# A nanobody against MGF 100-1R

The target was protein MGF 100-1R from African swine fever virus.

Target sequence: MVRLFHNPIKCLFYRGSRKTREKKLRKSLKKLNFYHPPGDCCQIYRLLENVPGGTYFITENMTNELIMIVKDSVDKKIKSVKLNFYGSYIKIHQHYYINIYMYLMRYTQIYKYPLICFNKYSYCNS

Starting nanobody, numbered sequentially like the target: QVQLVETGGGSVQAGDSLTLSCAASERNVRIVFIGWYRQVPGKEREPVAALQVSSGEANYADSVEGRFTISRDNAKNTMYLRMSSLKPEDTAVYYCAALTAEGYGSFLSYWGQGTQVTVSS

In silico complex, binder last:
């Protein structure tokens, strides 16, 4: 075994600065089919007035922070969670997730109800 | 209902390799996302690796990047986690998980019961 293959430059380059990875993650979340354009509090309540419990989407609040909005399936109240970033991780409270789907997996495990992608009907069905 | 069963755990020494398997029951459900988590007693489960089924895109925790590889056998409905250059801090119960499409845009997650990996120095 020779020592000539010690530095895969490609891997080091893609692991760039923490801020660069956060920017890339932020952009990827805005491209998801359950990302909805920013709205104010009243608009959020109108969007969720007649949807089933478990309906969720991602949006930006008025200070451009990414948030996940969910209509709780048990109490039917609108809940929100701030999506913070640390490198390639999404940080929610004190927990770290390597992508949004890993968070959704934990969410449905903890809260015991299905999540339903909010859309204007067609986007989440594909 | 999908049943997930992990196998392949065990005790190894630091620097060794180990491959975990996760077999899904034969149900007519559409798995769209697959993940591995691990848990040390007294701590919350933490994500290790994830695979998007349609694209084959994989993501890894920083602590395992370059050492672990998630993969799926399309024919056998089985997910794998190949772990190389194992360290004592990789000691944990490893859980596989799947996110299924449940019709009309809803989804659920299914979880295995876990398999122990112990890495001695």

Every structure and binding effect described here was computed, and none was measured.

## CDR2 and CDR3

With N59L, A98W and Y104H, the binder likely ranked far below the reference, our best design so far, which was initially the starting sequence. Its Asn59 had rested against target Ile98 and hydrogen-bonded to target Asn99, a bond leucine's side chain cannot make. Binder Ala98 had only grazed target Met105, and binder Tyr104 had no consistent partner. The variant had no reliable binding arrangement, and no single mutation could be blamed.

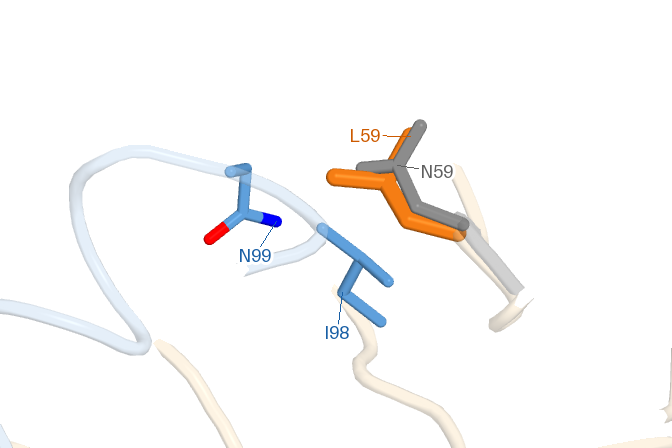
N59L near target Ile98 and Asn99, overlaid on the earlier pose, with the old side chain gray, the new one orange and target residues blue. The close-ups each come from a single predicted structure, whose polar contacts are dashed; only those that persist from model to model count as bonds in the text.

With G105F, the binder was predicted to hold the target less firmly. The backbone hydrogen bond to target Cys117 survived, but the ring added no steady contact, and binder Pro47 lost touch with target Tyr96. Perhaps the added bulk shifted the binder slightly.

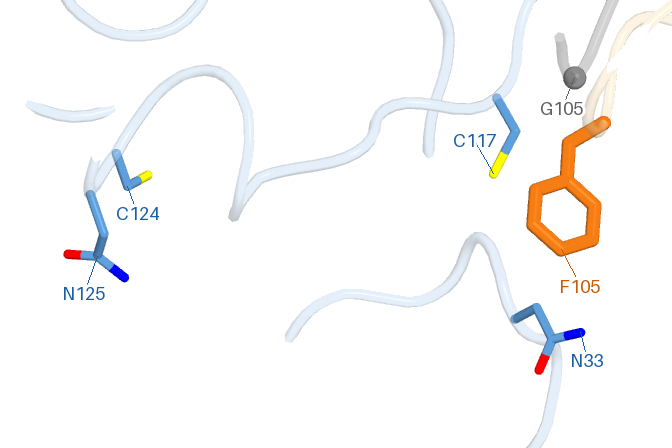
G105F with target Asn33, Cys117, Cys124 and Asn125.

The Y104G variant's affinity was estimated to be far lower than the reference's, and its placement became uncertain. Contacts did not explain this, since binder Tyr104 had no steady ones with the target. The tyrosine may have supported the shape of CDR3, which a flexible glycine could loosen.

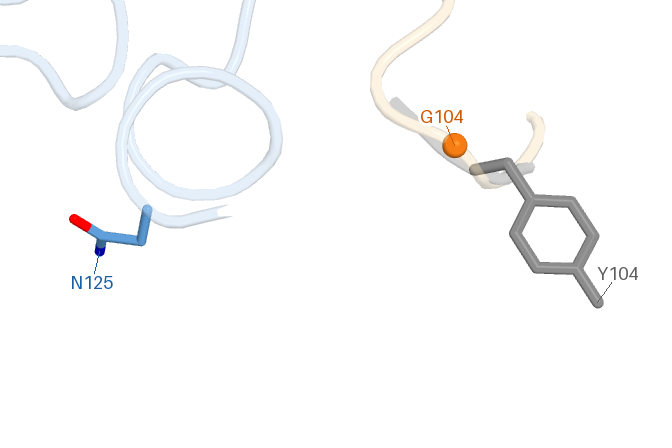
Y104G with target Asn125.

Next came N59F, A98D and S109T: a probable severe impairment, with no dependable pose. Phenylalanine could not supply binder Asn59's hydrogen bond, and aspartate brought a charge near the greasy target Met105. Binder Ser109 had hydrogen-bonded to target Thr108 and the Met105 backbone, where threonine's extra methyl might crowd. Any of these could have contributed.

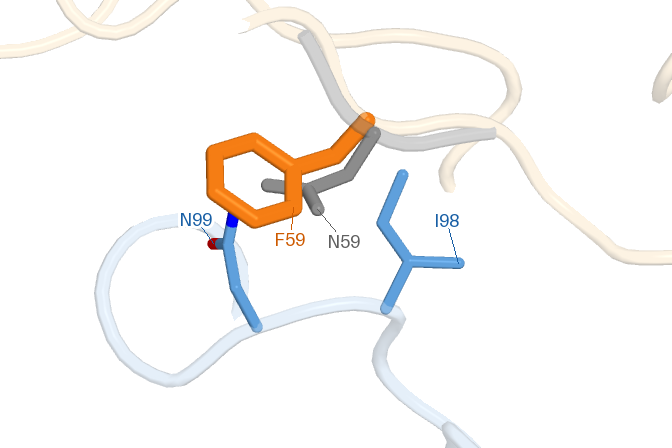
N59F near target Ile98 and Asn99, overlaid on the earlier pose.

Here is what A50P, Y104F and L108A did: they sharply lowered predicted affinity and left the docking unresolved. Binder Ala50 had nestled against target Ile98 and Met102, and binder Leu108 against target Pro114. The variant constrained the backbone at one site, shortened a hydrophobic side chain at the other and removed binder Tyr104's hydroxyl, so the causes were entangled.

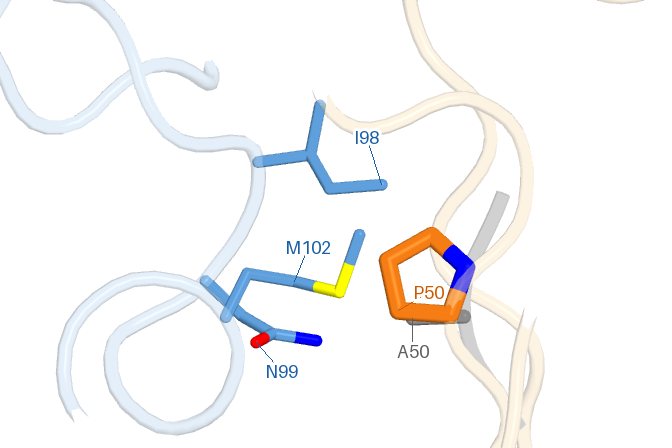
A50P near target Ile98, Asn99 and Met102, overlaid on the earlier pose.

## Facing the target's helix

Consider F33W, Y104H and S106M. Relative to the reference, computed affinity fell steeply, and no trustworthy complex emerged. Binder Phe33 had lain against target Asn99, Tyr101 and Met105, where tryptophan may have been too large. But binder Tyr104 had changed too, as had Ser106, which skimmed target Leu115 and Ile116.

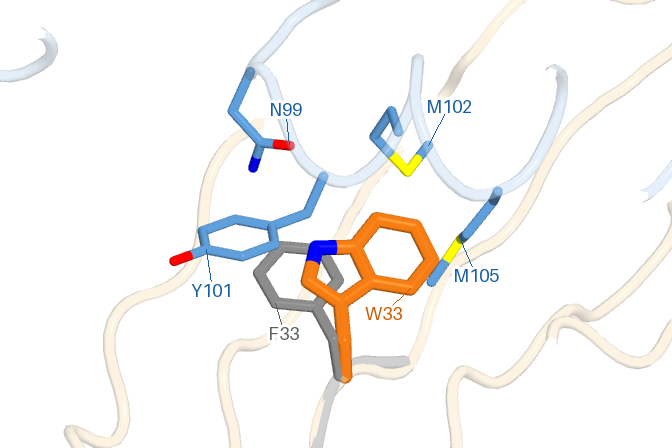
F33W near target Asn99, Tyr101, Met102 and Met105, overlaid on the earlier pose.

With F33W, S106T and F107L, the binder likely ranked far below the reference, again without a settled pose. Binder Phe107 had pressed against target Tyr56 and Leu104 while its backbone bonded to target Leu115. Leucine could in principle keep that bond, so the trouble might equally have come from the tryptophan or the branched threonine.

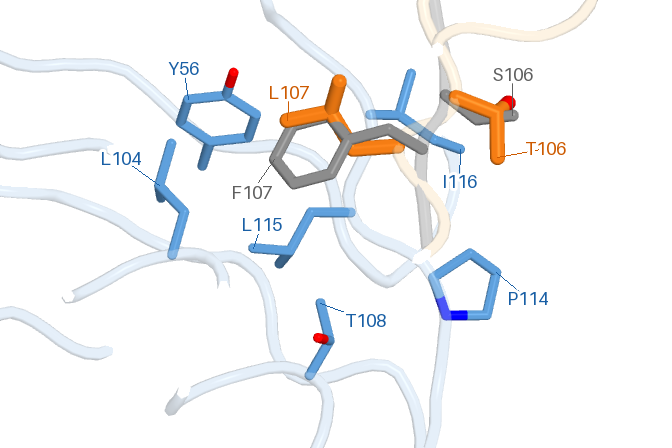
F107L and S106T with target Tyr56, Leu104, Thr108, Pro114, Leu115 and Ile116.

With L99N, the modelled binder held the target far less firmly and found no convincing position. Binder Leu99 had covered Tyr101 and Met105 on the target's helix. Asparagine is similar in size but polar, which suggested that this spot needed a hydrophobic side chain.

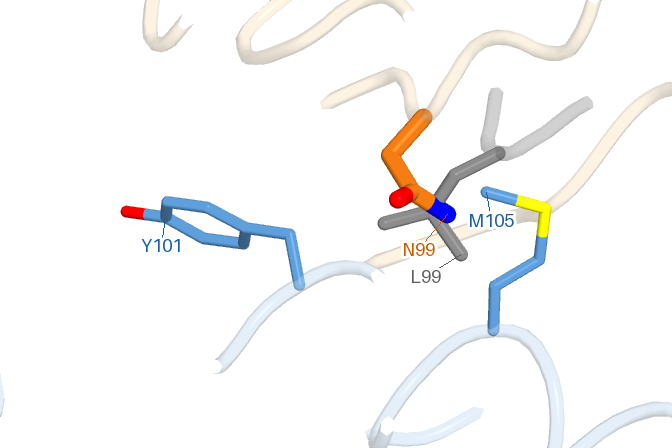
L99N with target Tyr101 and Met105.

The I34V variant's affinity was estimated to be higher than the reference's, so it became the new reference. Both isoleucine and valine merely brushed target Met105, leaving the gain unexplained by contacts. The smaller residue may have adjusted the nanobody's internal packing.

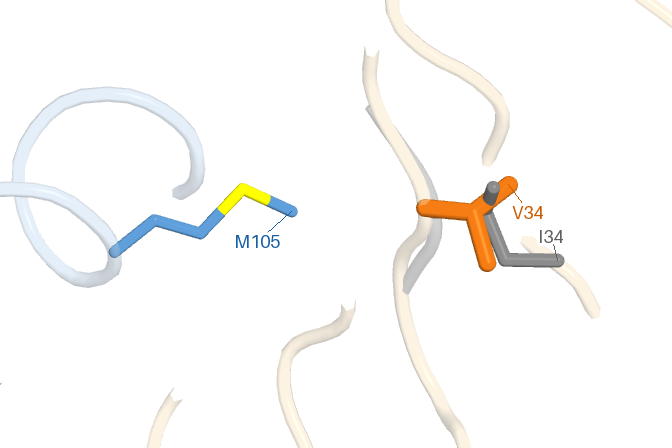
I34V with target Met105.

## Along the target's strand and helix

Then came S106D, on the I34V background: a probable severe impairment, with no reliable placement. Binder Ser106 had lightly touched target Pro114, Leu115 and Ile116. A charge beside these nonpolar residues may have been costly, although the loop might simply have needed something small.

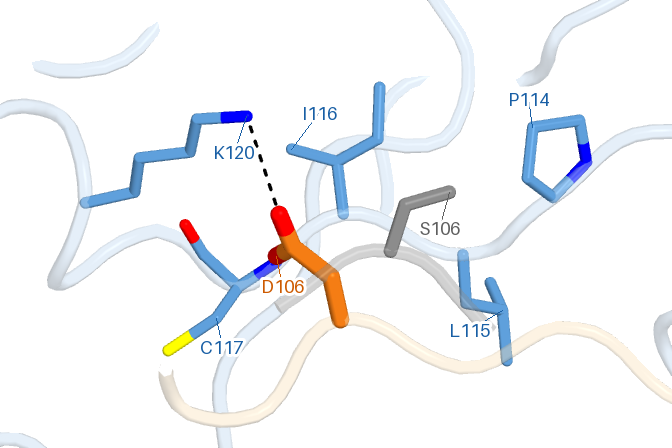
S106D with target Pro114, Leu115, Ile116, Cys117 and Lys120.

Here is what F107W did: it left predicted affinity about unchanged, and it was not carried forward. Like phenylalanine, tryptophan leaned on target Tyr56 and kept the backbone bond to target Leu115. It also hydrogen-bonded to Tyr56 and packed against Leu115, so extra contacts did not guarantee a better design.

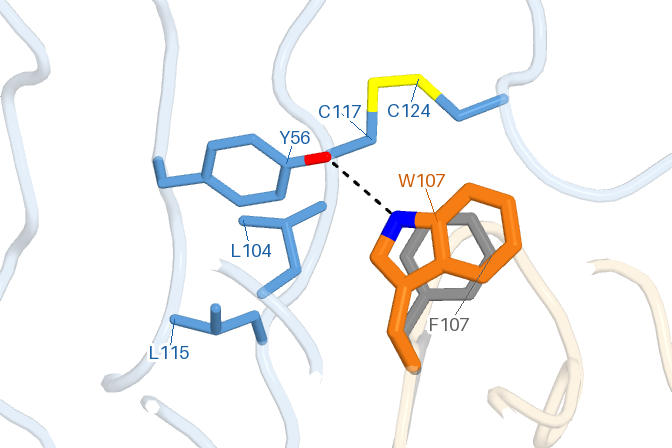
F107W with target Tyr56, Leu104, Leu115, Cys117 and Cys124.

Consider L99V, S106Y and S109G. Expected affinity dropped far below the reference's, and the pose was undetermined. Valine shortened binder Leu99, which had reached target Tyr101, Leu104 and Met105. Glycine removed the hydroxyl that binder Ser109 offered the helix, and tyrosine added bulk at binder position 106. Their separate effects remained unknown.

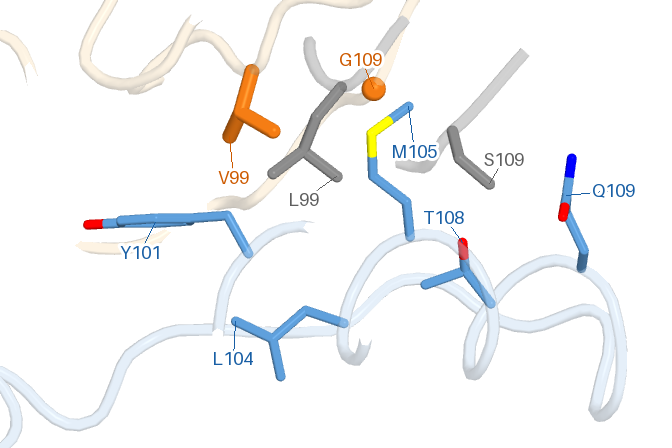
L99V and S109G with target Tyr101, Leu104, Met105, Thr108 and Gln109.

With A50P alone, the binder likely ranked far below the reference and lacked a credible docking. Proline has no backbone amide hydrogen and may have distorted the binder strand that held Ala50 against target Ile98 and Met102. This mutation might therefore have been enough to undermine the earlier combination containing it.

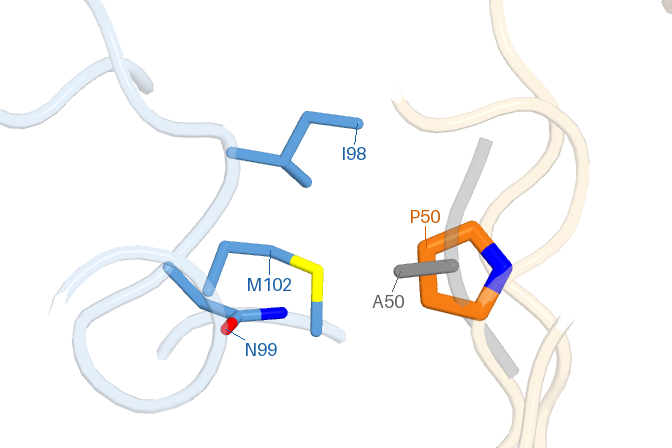
A50P with target Ile98, Asn99 and Met102.

With L108I, the binder was predicted to hold the target much less firmly, in no well-defined orientation. Binder Leu108 had sat against target Pro114. Isoleucine is just as hydrophobic but branches nearer the backbone, so shape probably mattered here.

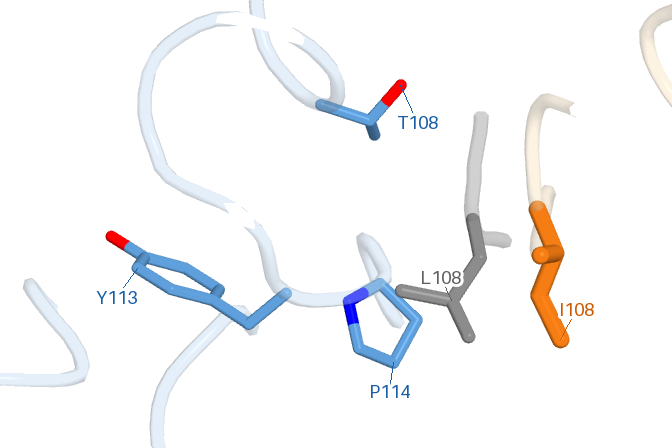
L108I with target Thr108, Tyr113 and Pro114.

## CDR1 and the CDR3 edge

The F33N variant's affinity was estimated to be higher than the reference's, and it took over that role, retaining I34V. In the outgoing reference, binder Phe33 had packed only against target Tyr101. Asparagine kept that contact, touched target Met105 and hydrogen-bonded to target Asn99, while binder Gln52 also came against Tyr101. A compact polar residue apparently suited this partly polar site.

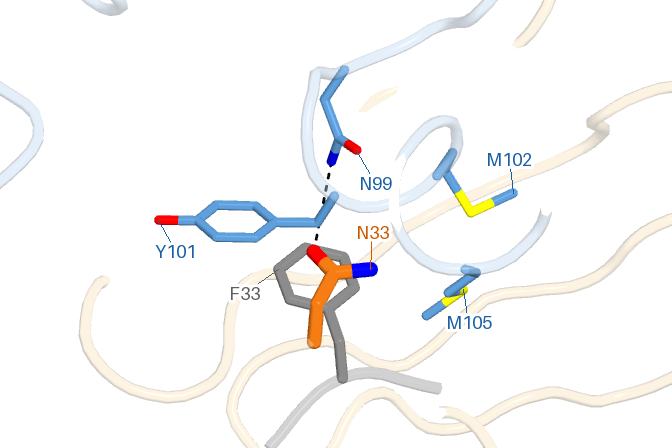
F33N with target Asn99, Tyr101, Met102 and Met105.

Then came A58T, T100V and F107E: a probable improvement, and all were kept. Binder positions 58 and 100 had no steady target contacts before or after. Glutamate gave up binder Phe107's packing against target Phe34 and Leu104, but stayed against target Tyr56, hydrogen-bonded to it and preserved the backbone bond to target Leu115.

Elsewhere, binder Gly105 regained its backbone bond to target Cys117 and binder Leu108 reached target Thr108, while binder Leu99 left target Tyr101. Glutamate could not be credited alone, especially as tryptophan had also bonded to Tyr56 without a predicted gain.

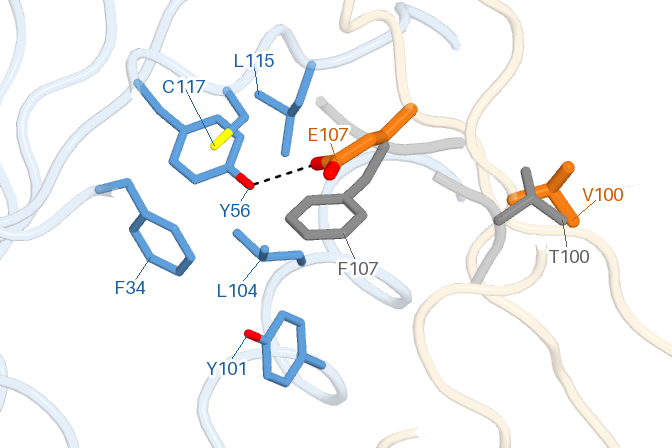
F107E and T100V with target Phe34, Tyr56, Tyr101, Leu104, Leu115 and Cys117.

## The whole interface

The best design carried F33N, I34V, A58T, T100V and F107E. It was predicted to bind far better than the start, with a confidently modelled interface.

Final sequence: QVQLVETGGGSVQAGDSLTLSCAASERNVRIVNVGWYRQVPGKEREPVAALQVSSGETNYADSVEGRFTISRDNAKNTMYLRMSSLKPEDTAVYYCAALVAEGYGSELSYWGQGTQVTVSS

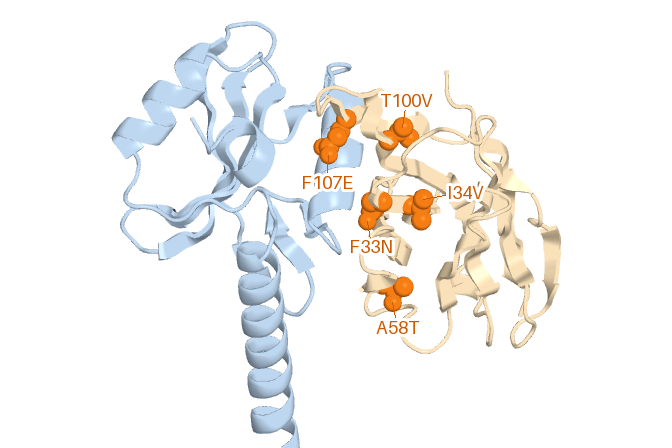
The final complex, with the target pale blue, the binder pale orange and the side chains that differ from the start as orange spheres.

So what did this target want? Along its helix, the predictions favored hydrophobic cover with well-placed hydrogen bonds. Binder Leu99 covered target Leu104 and Met105, while binder Asn33 bonded to target Asn99 and binder Ser109 to the helix. Binder Ala50 and Asn59 met target Ile98. Framework Tyr37 and Trp111 also lay against the helix, though neither was varied.

Along the target's strand, the models favored backbone pairing from binder positions 105 and 107 to target Cys117 and Leu115. They preferred glycine at binder position 105, serine at 106 and leucine at 108, while 107 accommodated aromatic rings or, in combination, glutamate. Away from the main contacts, they favored binder Val34 and keeping Tyr104.

The predictions argued against binder proline at 50, asparagine at 99, glycine at 104, phenylalanine at 105, aspartate at 106 and isoleucine at 108. Mutations at 59 and 109, and tryptophan at 33, appeared only in losing combinations, so they warranted caution rather than a verdict.